Biochemist: The site on our target, a putative XRE-family plasmid maintenance antidote protein from Acidiphilium, mixes arginines and glutamates with polar and hydrophobic side chains. How does an antibody Fv satisfy such varied chemistry?

The target: MMNNPPHPGELLREDVIGELGLSVTEAAQRLAMSRAALSRVLNARAAISPDLAIRLEQAGVSTAQAWLGMQANYDLWLARQHQQPPVRRFQENAA

The starting Fv: VH: QVQLQQSGPELVKPGASVKMSCKASGYTFRYNAMGWVKQRTGQGLEWIGEIVTKWGDAYYNEKFKDKATLTADKSSNTAYMQLSSLTSEDSAVYFCARVLPPPYSDMDYWGQGTTVTVSS VL: DIELTQSPASLSASVGETVTITCRASGNINNNLAWYQQKQGKSPQLLVYKASNLADGVPSRFSGSGSGTQYSLKINSLQPEDFGSYYCQHWSGSGPYTFGGGTKLEIK

A model of the two together, with the target as the first chain:
Amino acid sequence: MMNNPPHPGELLREDVIGELGLSVTEAAQRLAMSRAALSRVLNARAAISPDLAIRLEQAGVSTAQAWLGMQANYDLWLARQHQQPPVRRFQENAA
Amino acid sequence: QVQLQQSGPELVKPGASVKMSCKASGYTFRYNAMGWVKQRTGQGLEWIGEIVTKWGDAYYNEKFKDKATLTADKSSNTAYMQLSSLTSEDSAVYFCARVLPPPYSDMDYWGQGTTVTVSS
Amino acid sequence: DIELTQSPASLSASVGETVTITCRASGNINNNLAWYQQKQGKSPQLLVYKASNLADGVPSRFSGSGSGTQYSLKINSLQPEDFGSYYCQHWSGSGPYTFGGGTKLEIK
């Protein structure tokens, strides 16, 4: 697992939309979503949803599973930066 | 130790503009958005908007989109808010706050507030 | 836009009592809700994030709960330092990230 994985929206912004020379407006139109909604994903202010992941796959950009996997890796890494409450083991074996 | 140091109080006349600052330290400025919140005396909190400091893109509450302008300067780790066409309704304390990345997006550290008083 | 309705608007309680403050959303916010405490003349401070997670340094007598459109902040065994104002906030959708109207908690 990466120590500081990028948010997948930043990868979409730089490695897909930027590389293709698309405007955010044109990319949003092709993905059947509002410009505002796409902008938030590209700015890492919203997650790549399952719906968006499927649309990216349909648009020929990687697979839905890959996009959702990247989102999950980022979310997990971010959650690991926070202290969790005490939890009890489901199997209470003595150490 | 995360710190957000806001600029000092402002006494301004109706119709003028004011620009306040929020200087960040103790974290990597470009990793977090900066949120802005208004509080009138004895009133609750109103979300004004946020600026994505990495890219400079701002998102506004529709109520404030013609009132507030959010900017950021990565070289000085400082976020700014300009309020235009001031009226007595704009007299308030204005806070900046660091916004955690999604899925969290809560405001974990707040500045001390900047008091703006618009003279009648 | 999603609106938050916070109740009660004010509440009087004694040290040692348990109080509950509620926050109702006009639509499902999927636990994208935080609670803040603000003492008179001070900046707000984060208490709870993602509906039920305590922020660092927050005493365990505070707890958040709820899902969907209904959320609560519970304060067990009130202490003198707990009196002040409490606000909920959501960040669901594309915004605005609205605050509830607040609850002023006063000593009885």

Structural biologist: Every structure and binding effect here is a prediction and may be mistaken. Numbering runs sequentially along each chain. Each trial is compared with the parent, the best design so far.

Biochemist: What happens with glutamate in place of heavy Trp55?

Structural biologist: The predicted effect is negative. The tryptophan lies against the target's Arg13, Glu14 and Asn43, whereas the variant cannot be placed reliably. Glutamate probably covers too little surface and may repel Glu14.

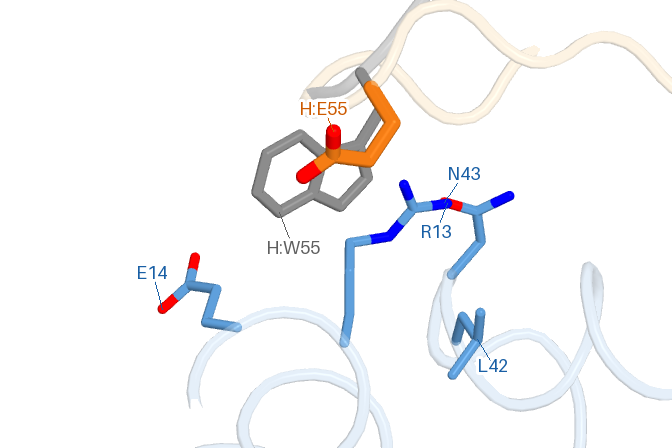
Glutamate in place of heavy Trp55 near Arg13, Glu14 and Asn43, with the old side chain gray, the new one orange and target residues blue. The close-ups each come from a single predicted structure, whose polar contacts are dashed; the text counts only contacts that most of the models share.

Biochemist: Take lysine in place of heavy Asp57, glutamate in place of heavy Tyr59 and phenylalanine in place of heavy Pro102.

Structural biologist: This is expected to be a weaker binder, with an uncertain pose. On the target, Asp57 pairs with Arg13 and hydrogen-bonds to Asn43, Tyr59 bonds to Ser39 and Asn43, and Pro102 rests against Ala44 and Arg45. Lysine facing arginine looks unfavorable, but any replacement could be responsible.

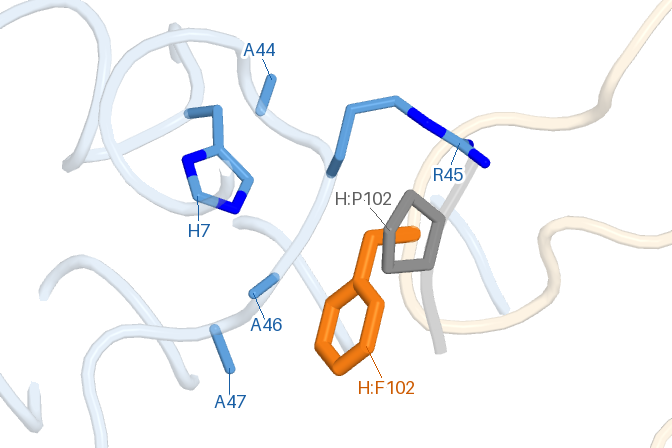
Phenylalanine in place of heavy Pro102, near the target's Ala44, Arg45 and Ala46.

Biochemist: And glycine in place of light Ser94?

Structural biologist: The predicted effect is neutral, so the parent stays. Either residue only grazes the target's Arg40, suggesting that the hydroxyl contributes little. Light Tyr49 gains contact with the target's His82, without evident benefit.

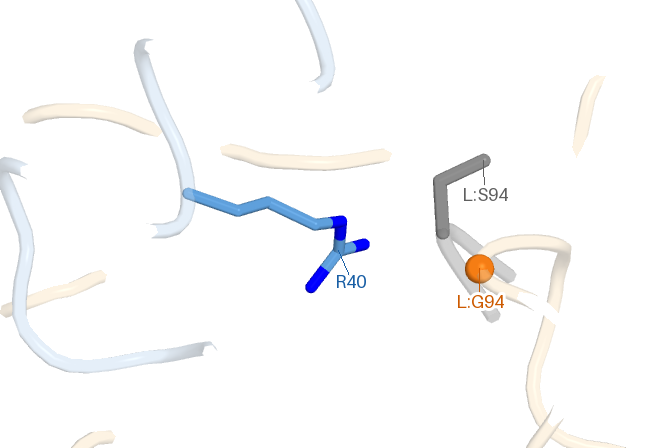
Glycine in place of light Ser94, beside the target's Arg40.

Biochemist: What about aspartate in place of light Gly93?

Structural biologist: It is expected neither to help nor to hurt, and is not kept. Glycine brushes the target's Arg40, while aspartate finds no lasting partner. Light Tyr49 gains a hydrogen bond to the target's Gln83 backbone, but heavy Ala33 loses contact with Arg45, and heavy Glu50 its salt bridge to Arg40.

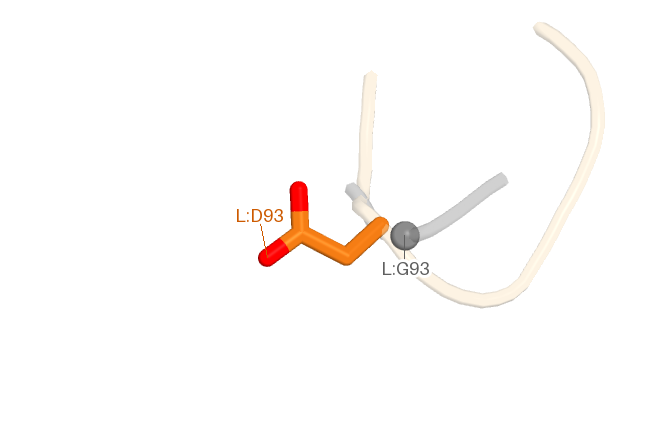
Aspartate in place of light Gly93, with no target residue close enough to draw.

Biochemist: How does tryptophan fare in place of light Tyr97?

Structural biologist: It is expected to hurt. The tyrosine leans on the target's Arg40 and hydrogen-bonds to it. No dependable pose emerges with tryptophan, perhaps because it is bulkier and lacks the hydroxyl.

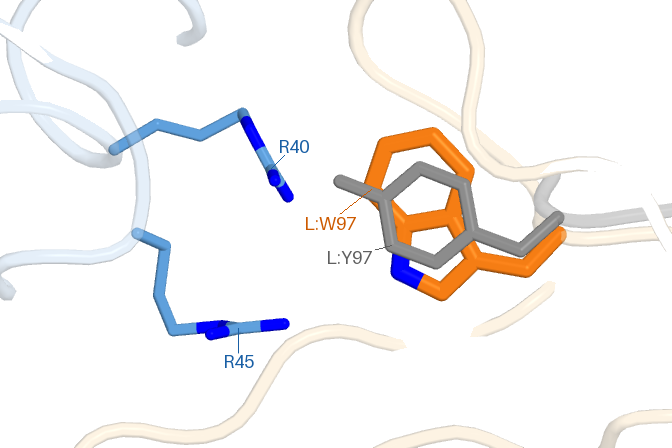
Tryptophan in place of light Tyr97, near the target's Arg40 and Arg45.

Biochemist: Consider threonine in place of heavy Val52, tyrosine in place of heavy Pro101 and histidine in place of heavy Pro102.

Structural biologist: Together their predicted effect is negative. Val52 sits against the target's Asn43 and Arg45, Pro101 against Leu78, and Pro102 against Ala44 and Arg45. The variant's pose is unresolved. Losing the prolines may loosen CDR-H3, though their share is unknown.

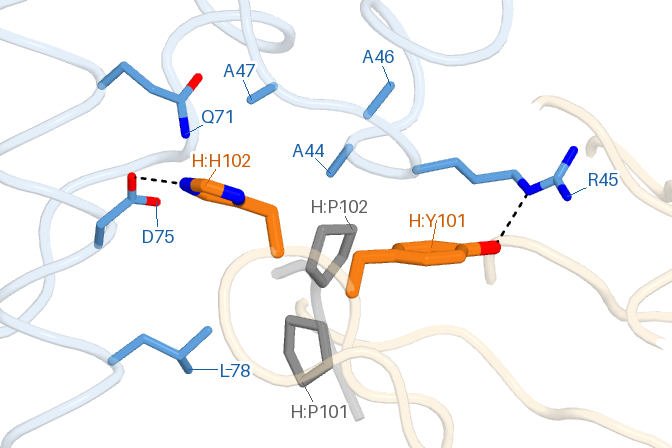
Tyrosine and histidine in place of heavy Pro101 and Pro102, near the target's Ala44, Arg45 and Leu78.

Biochemist: What of asparagine in place of heavy Ser105?

Structural biologist: We expect a stronger binder, and it becomes the parent. Both residues hydrogen-bond to the target's Arg45, and the longer amide may offer better geometry. Yet heavy Ala33 loses contact with Arg45, heavy Glu50 with Arg40, and heavy Tyr104 with Ala79, so the contacts don't account for the gain.

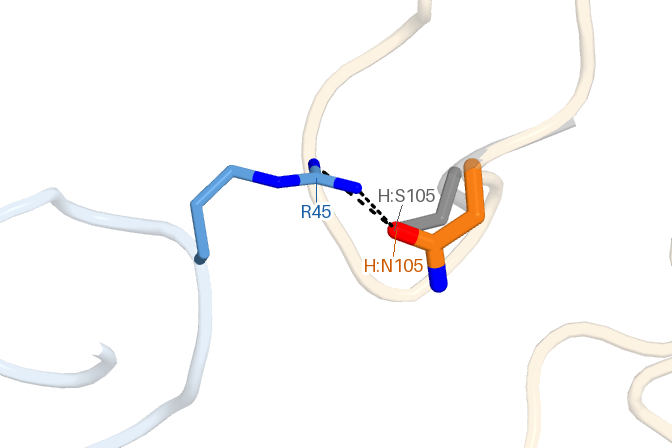
Asparagine in place of heavy Ser105, beside the target's Arg45.

Biochemist: And tyrosine in place of heavy Glu50?

Structural biologist: The predicted effect is strongly negative. Glu50 forms a salt bridge with the target's Arg45, and the variant has no trustworthy pose. A large neutral ring probably leaves that charge uncompensated and crowds its surroundings.

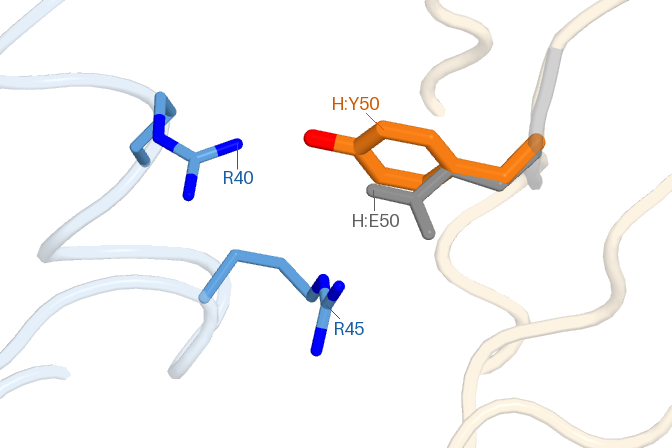
Tyrosine in place of heavy Glu50, laid onto the parent's pose near the target's Arg40 and Arg45.

Biochemist: Suppose we have serine in place of heavy Val52, isoleucine in place of heavy Val99 and phenylalanine in place of light Trp91.

Structural biologist: Expect a much weaker binder, with no settled pose. Val99 only skims the target's Arg45, and Trp91 has no persistent target contact. Val52 fits against Asn43 and Arg45, so shrinking it is a plausible cause, though not an isolated one.

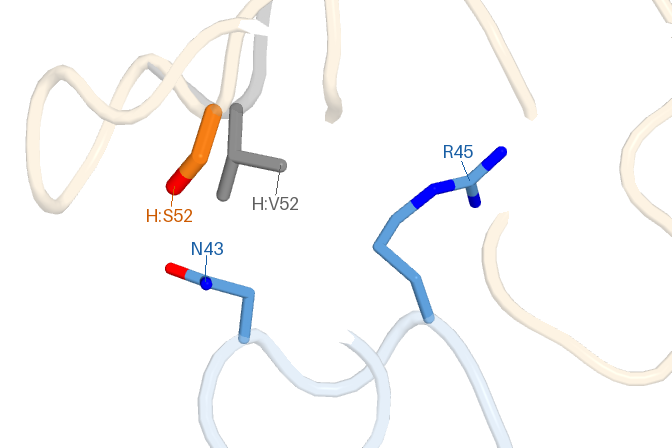
Serine in place of heavy Val52, near the target's Asn43 and Arg45.

Biochemist: How about alanine in place of heavy Val52, serine in place of heavy Asp57 and threonine in place of heavy Leu100?

Structural biologist: These are expected to hurt badly. Leu100 is marginal, at the fringe of the target's Arg45 and His82. However, alanine offers less surface to Asn43 and Arg45, and serine cannot reproduce the salt bridge to Arg13. Those losses may add up, though the new pose is unclear.

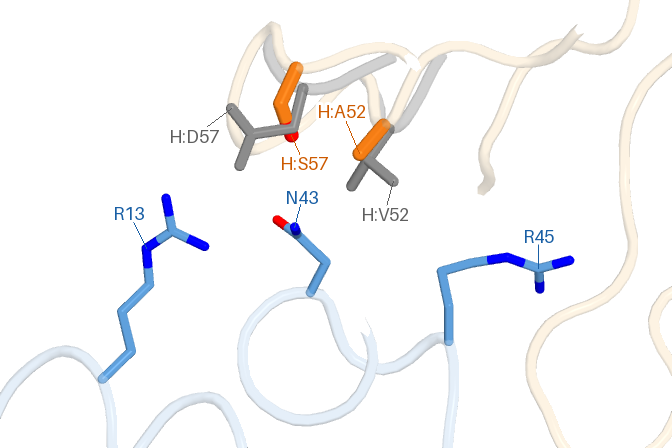
Alanine and serine in place of heavy Val52 and Asp57, laid onto the parent's pose near the target's Arg13, Asn43 and Arg45.

Biochemist: Take alanine in place of heavy Val52, now with asparagine in place of heavy Val99 and asparagine in place of light Asp56.

Structural biologist: The predicted effect is negative, and the placement unreliable. Val99 and Asp56 just reach the target's Arg45 and Gln83, respectively. Every trial replacing Val52 fares worse, which suggests that its hydrophobic fit matters, although it never changes alone.

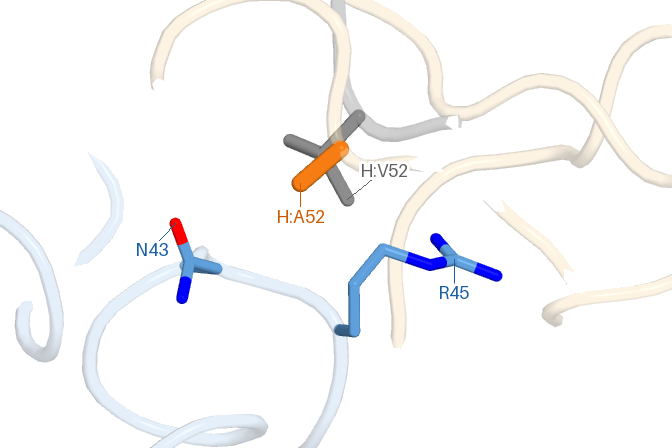
Alanine in place of heavy Val52, near the target's Asn43 and Arg45.

Biochemist: What follows from isoleucine in place of heavy Tyr59, alanine in place of heavy Pro101 and phenylalanine in place of light Tyr49?

Structural biologist: A far weaker binder is expected, with no credible pose. Isoleucine cannot make Tyr59's hydrogen bonds to the target's Ser39 and Asn43, or offer a ring to Arg40. Pro101's fit against Leu78 may suffer too, while Tyr49 only skirts His82 and Gln83. I suspect Tyr59 most, but the effects are inseparable.

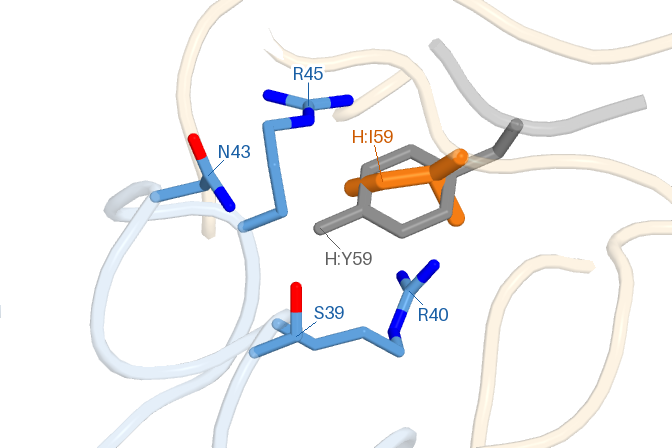
Isoleucine in place of heavy Tyr59, near the target's Ser39, Arg40 and Asn43.

Biochemist: Now tyrosine in place of heavy Trp55, isoleucine in place of heavy Val99 and tyrosine in place of light Trp91?

Structural biologist: They are expected to help, and all enter the parent. Where Trp55 meets the target's Arg13 and Asn43, Tyr55 lies along Glu10, Arg13 and Glu14 and hydrogen-bonds to Glu14. A ring bearing a hydroxyl seems to suit this charged helix. Heavy Tyr59 also gains a bond to the Arg40 backbone. Ile99 still only grazes Arg45 and Tyr91 makes no lasting contact, but either could contribute indirectly.

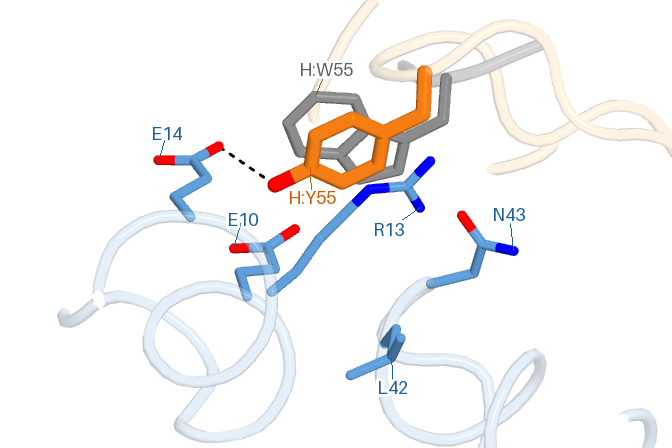
Tyrosine in place of heavy Trp55, near the target's Glu10, Arg13, Glu14 and Asn43.

Biochemist: What does aspartate in place of light Gly93 do in this parent?

Structural biologist: Here the predicted effect is positive, and it is carried forward. Glycine's faint contact with the target's Arg40 again disappears without a steady substitute. Elsewhere, heavy Lys54 settles against Glu10 and light Tyr97 hydrogen-bonds to Arg45. Since the same replacement is neutral in the starting design, its benefit seems indirect and dependent on context.

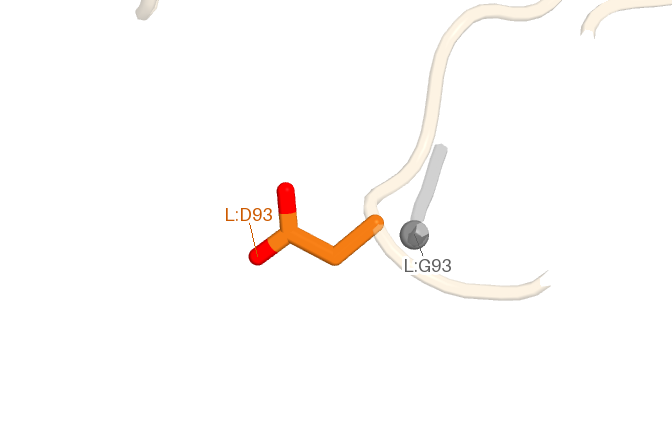
Aspartate in place of light Gly93 in the updated parent, with no target residue near enough to draw.

Biochemist: Consider threonine in place of heavy Arg30, asparagine in place of heavy Asp106 and phenylalanine in place of heavy Met107.

Structural biologist: Predicted binding is essentially unchanged, so the parent stands. None of these positions holds the target before or after. Light Asp93 gains a backbone hydrogen bond to the target's Arg40 and contact with Ala46, to no evident advantage.

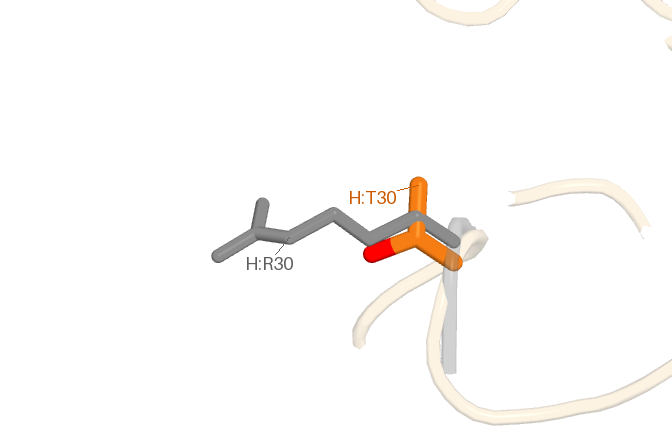
Threonine in place of heavy Arg30, with no target residue within drawing range.

Biochemist: And proline in place of heavy Thr53, again with asparagine in place of heavy Asp106 and phenylalanine in place of heavy Met107?

Structural biologist: That is expected to hurt severely. None engages the target directly, yet heavy Glu50 loses the salt bridge to the target's Arg40 that the parent has regained. The other two replacements are tolerated in the previous trial, so proline is the likely cause, perhaps by distorting CDR-H2.

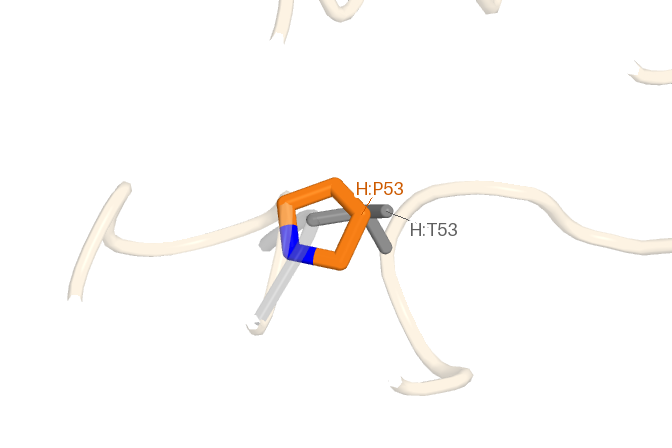
Proline in place of heavy Thr53, with no target residue close enough to show.

Biochemist: What about phenylalanine in place of heavy Met107 alone?

Structural biologist: The predicted effect is neutral, and it is not kept. Neither side chain has a stable target contact. Light Asp93's backbone bonds to the target's Arg40, again without apparent benefit.

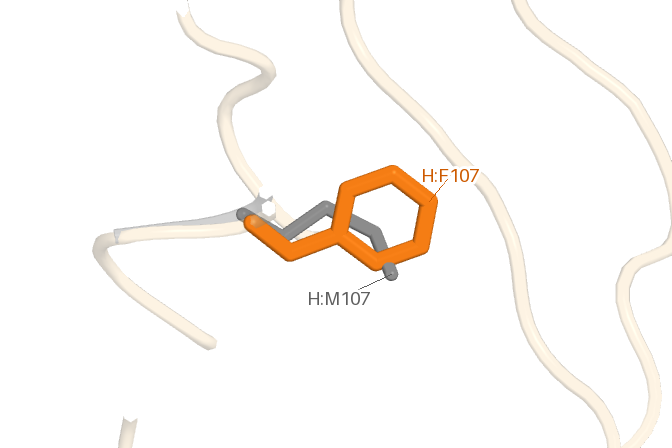
Phenylalanine in place of heavy Met107, with no target residue near enough to show.

Biochemist: Which design is best overall?

Structural biologist: The one carrying heavy Tyr55, Ile99 and Asn105 with light Tyr91 and Asp93. It is expected to be a far stronger binder than the start, although its modelled interface is only moderately certain.

Its sequence: VH: QVQLQQSGPELVKPGASVKMSCKASGYTFRYNAMGWVKQRTGQGLEWIGEIVTKYGDAYYNEKFKDKATLTADKSSNTAYMQLSSLTSEDSAVYFCARILPPPYNDMDYWGQGTTVTVSS VL: DIELTQSPASLSASVGETVTITCRASGNINNNLAWYQQKQGKSPQLLVYKASNLADGVPSRFSGSGSGTQYSLKINSLQPEDFGSYYCQHYSDSGPYTFGGGTKLEIK

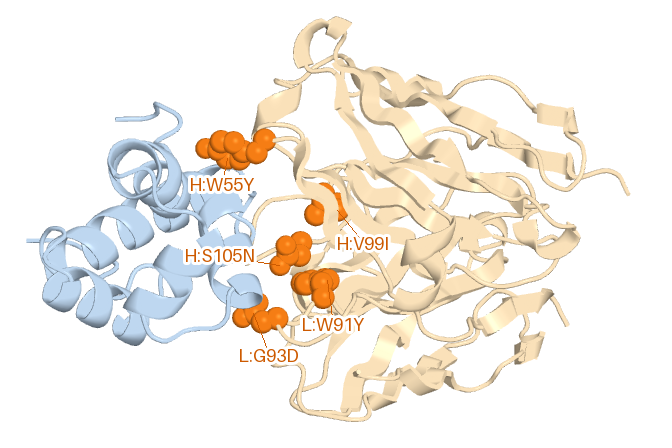
The final complex, with the target pale blue, the binder pale orange and side chains differing from the start as orange spheres.

Biochemist: So what does this target want?

Structural biologist: Around its Arg40 and Arg45, the predictions favor a carboxylate at heavy 50, with asparagine at heavy 105 and tyrosine at light 97 hydrogen-bonding to Arg45. For the helix bearing Glu10, Arg13 and Glu14, they favor a hydroxyl-bearing ring at heavy 55, flanked by the complementary charges of heavy Lys54 and Asp57. Heavy Tyr59 supplies hydrogen bonds to Ser39 and Asn43. Close nonpolar contact comes from heavy Val52 at Asn43 and Arg45, Pro102 at Ala44 and Arg45, and Pro101 and Tyr104 at Leu78. Support for several of these rests on grouped replacements or contacts alone.

The predictions argue against tyrosine at heavy 50, glutamate at heavy 55 and tryptophan at light 97, and probably against smaller or polar residues at heavy 52 and proline at heavy 53. Positions without direct contact can still matter, apparently by shaping the loops that meet the target.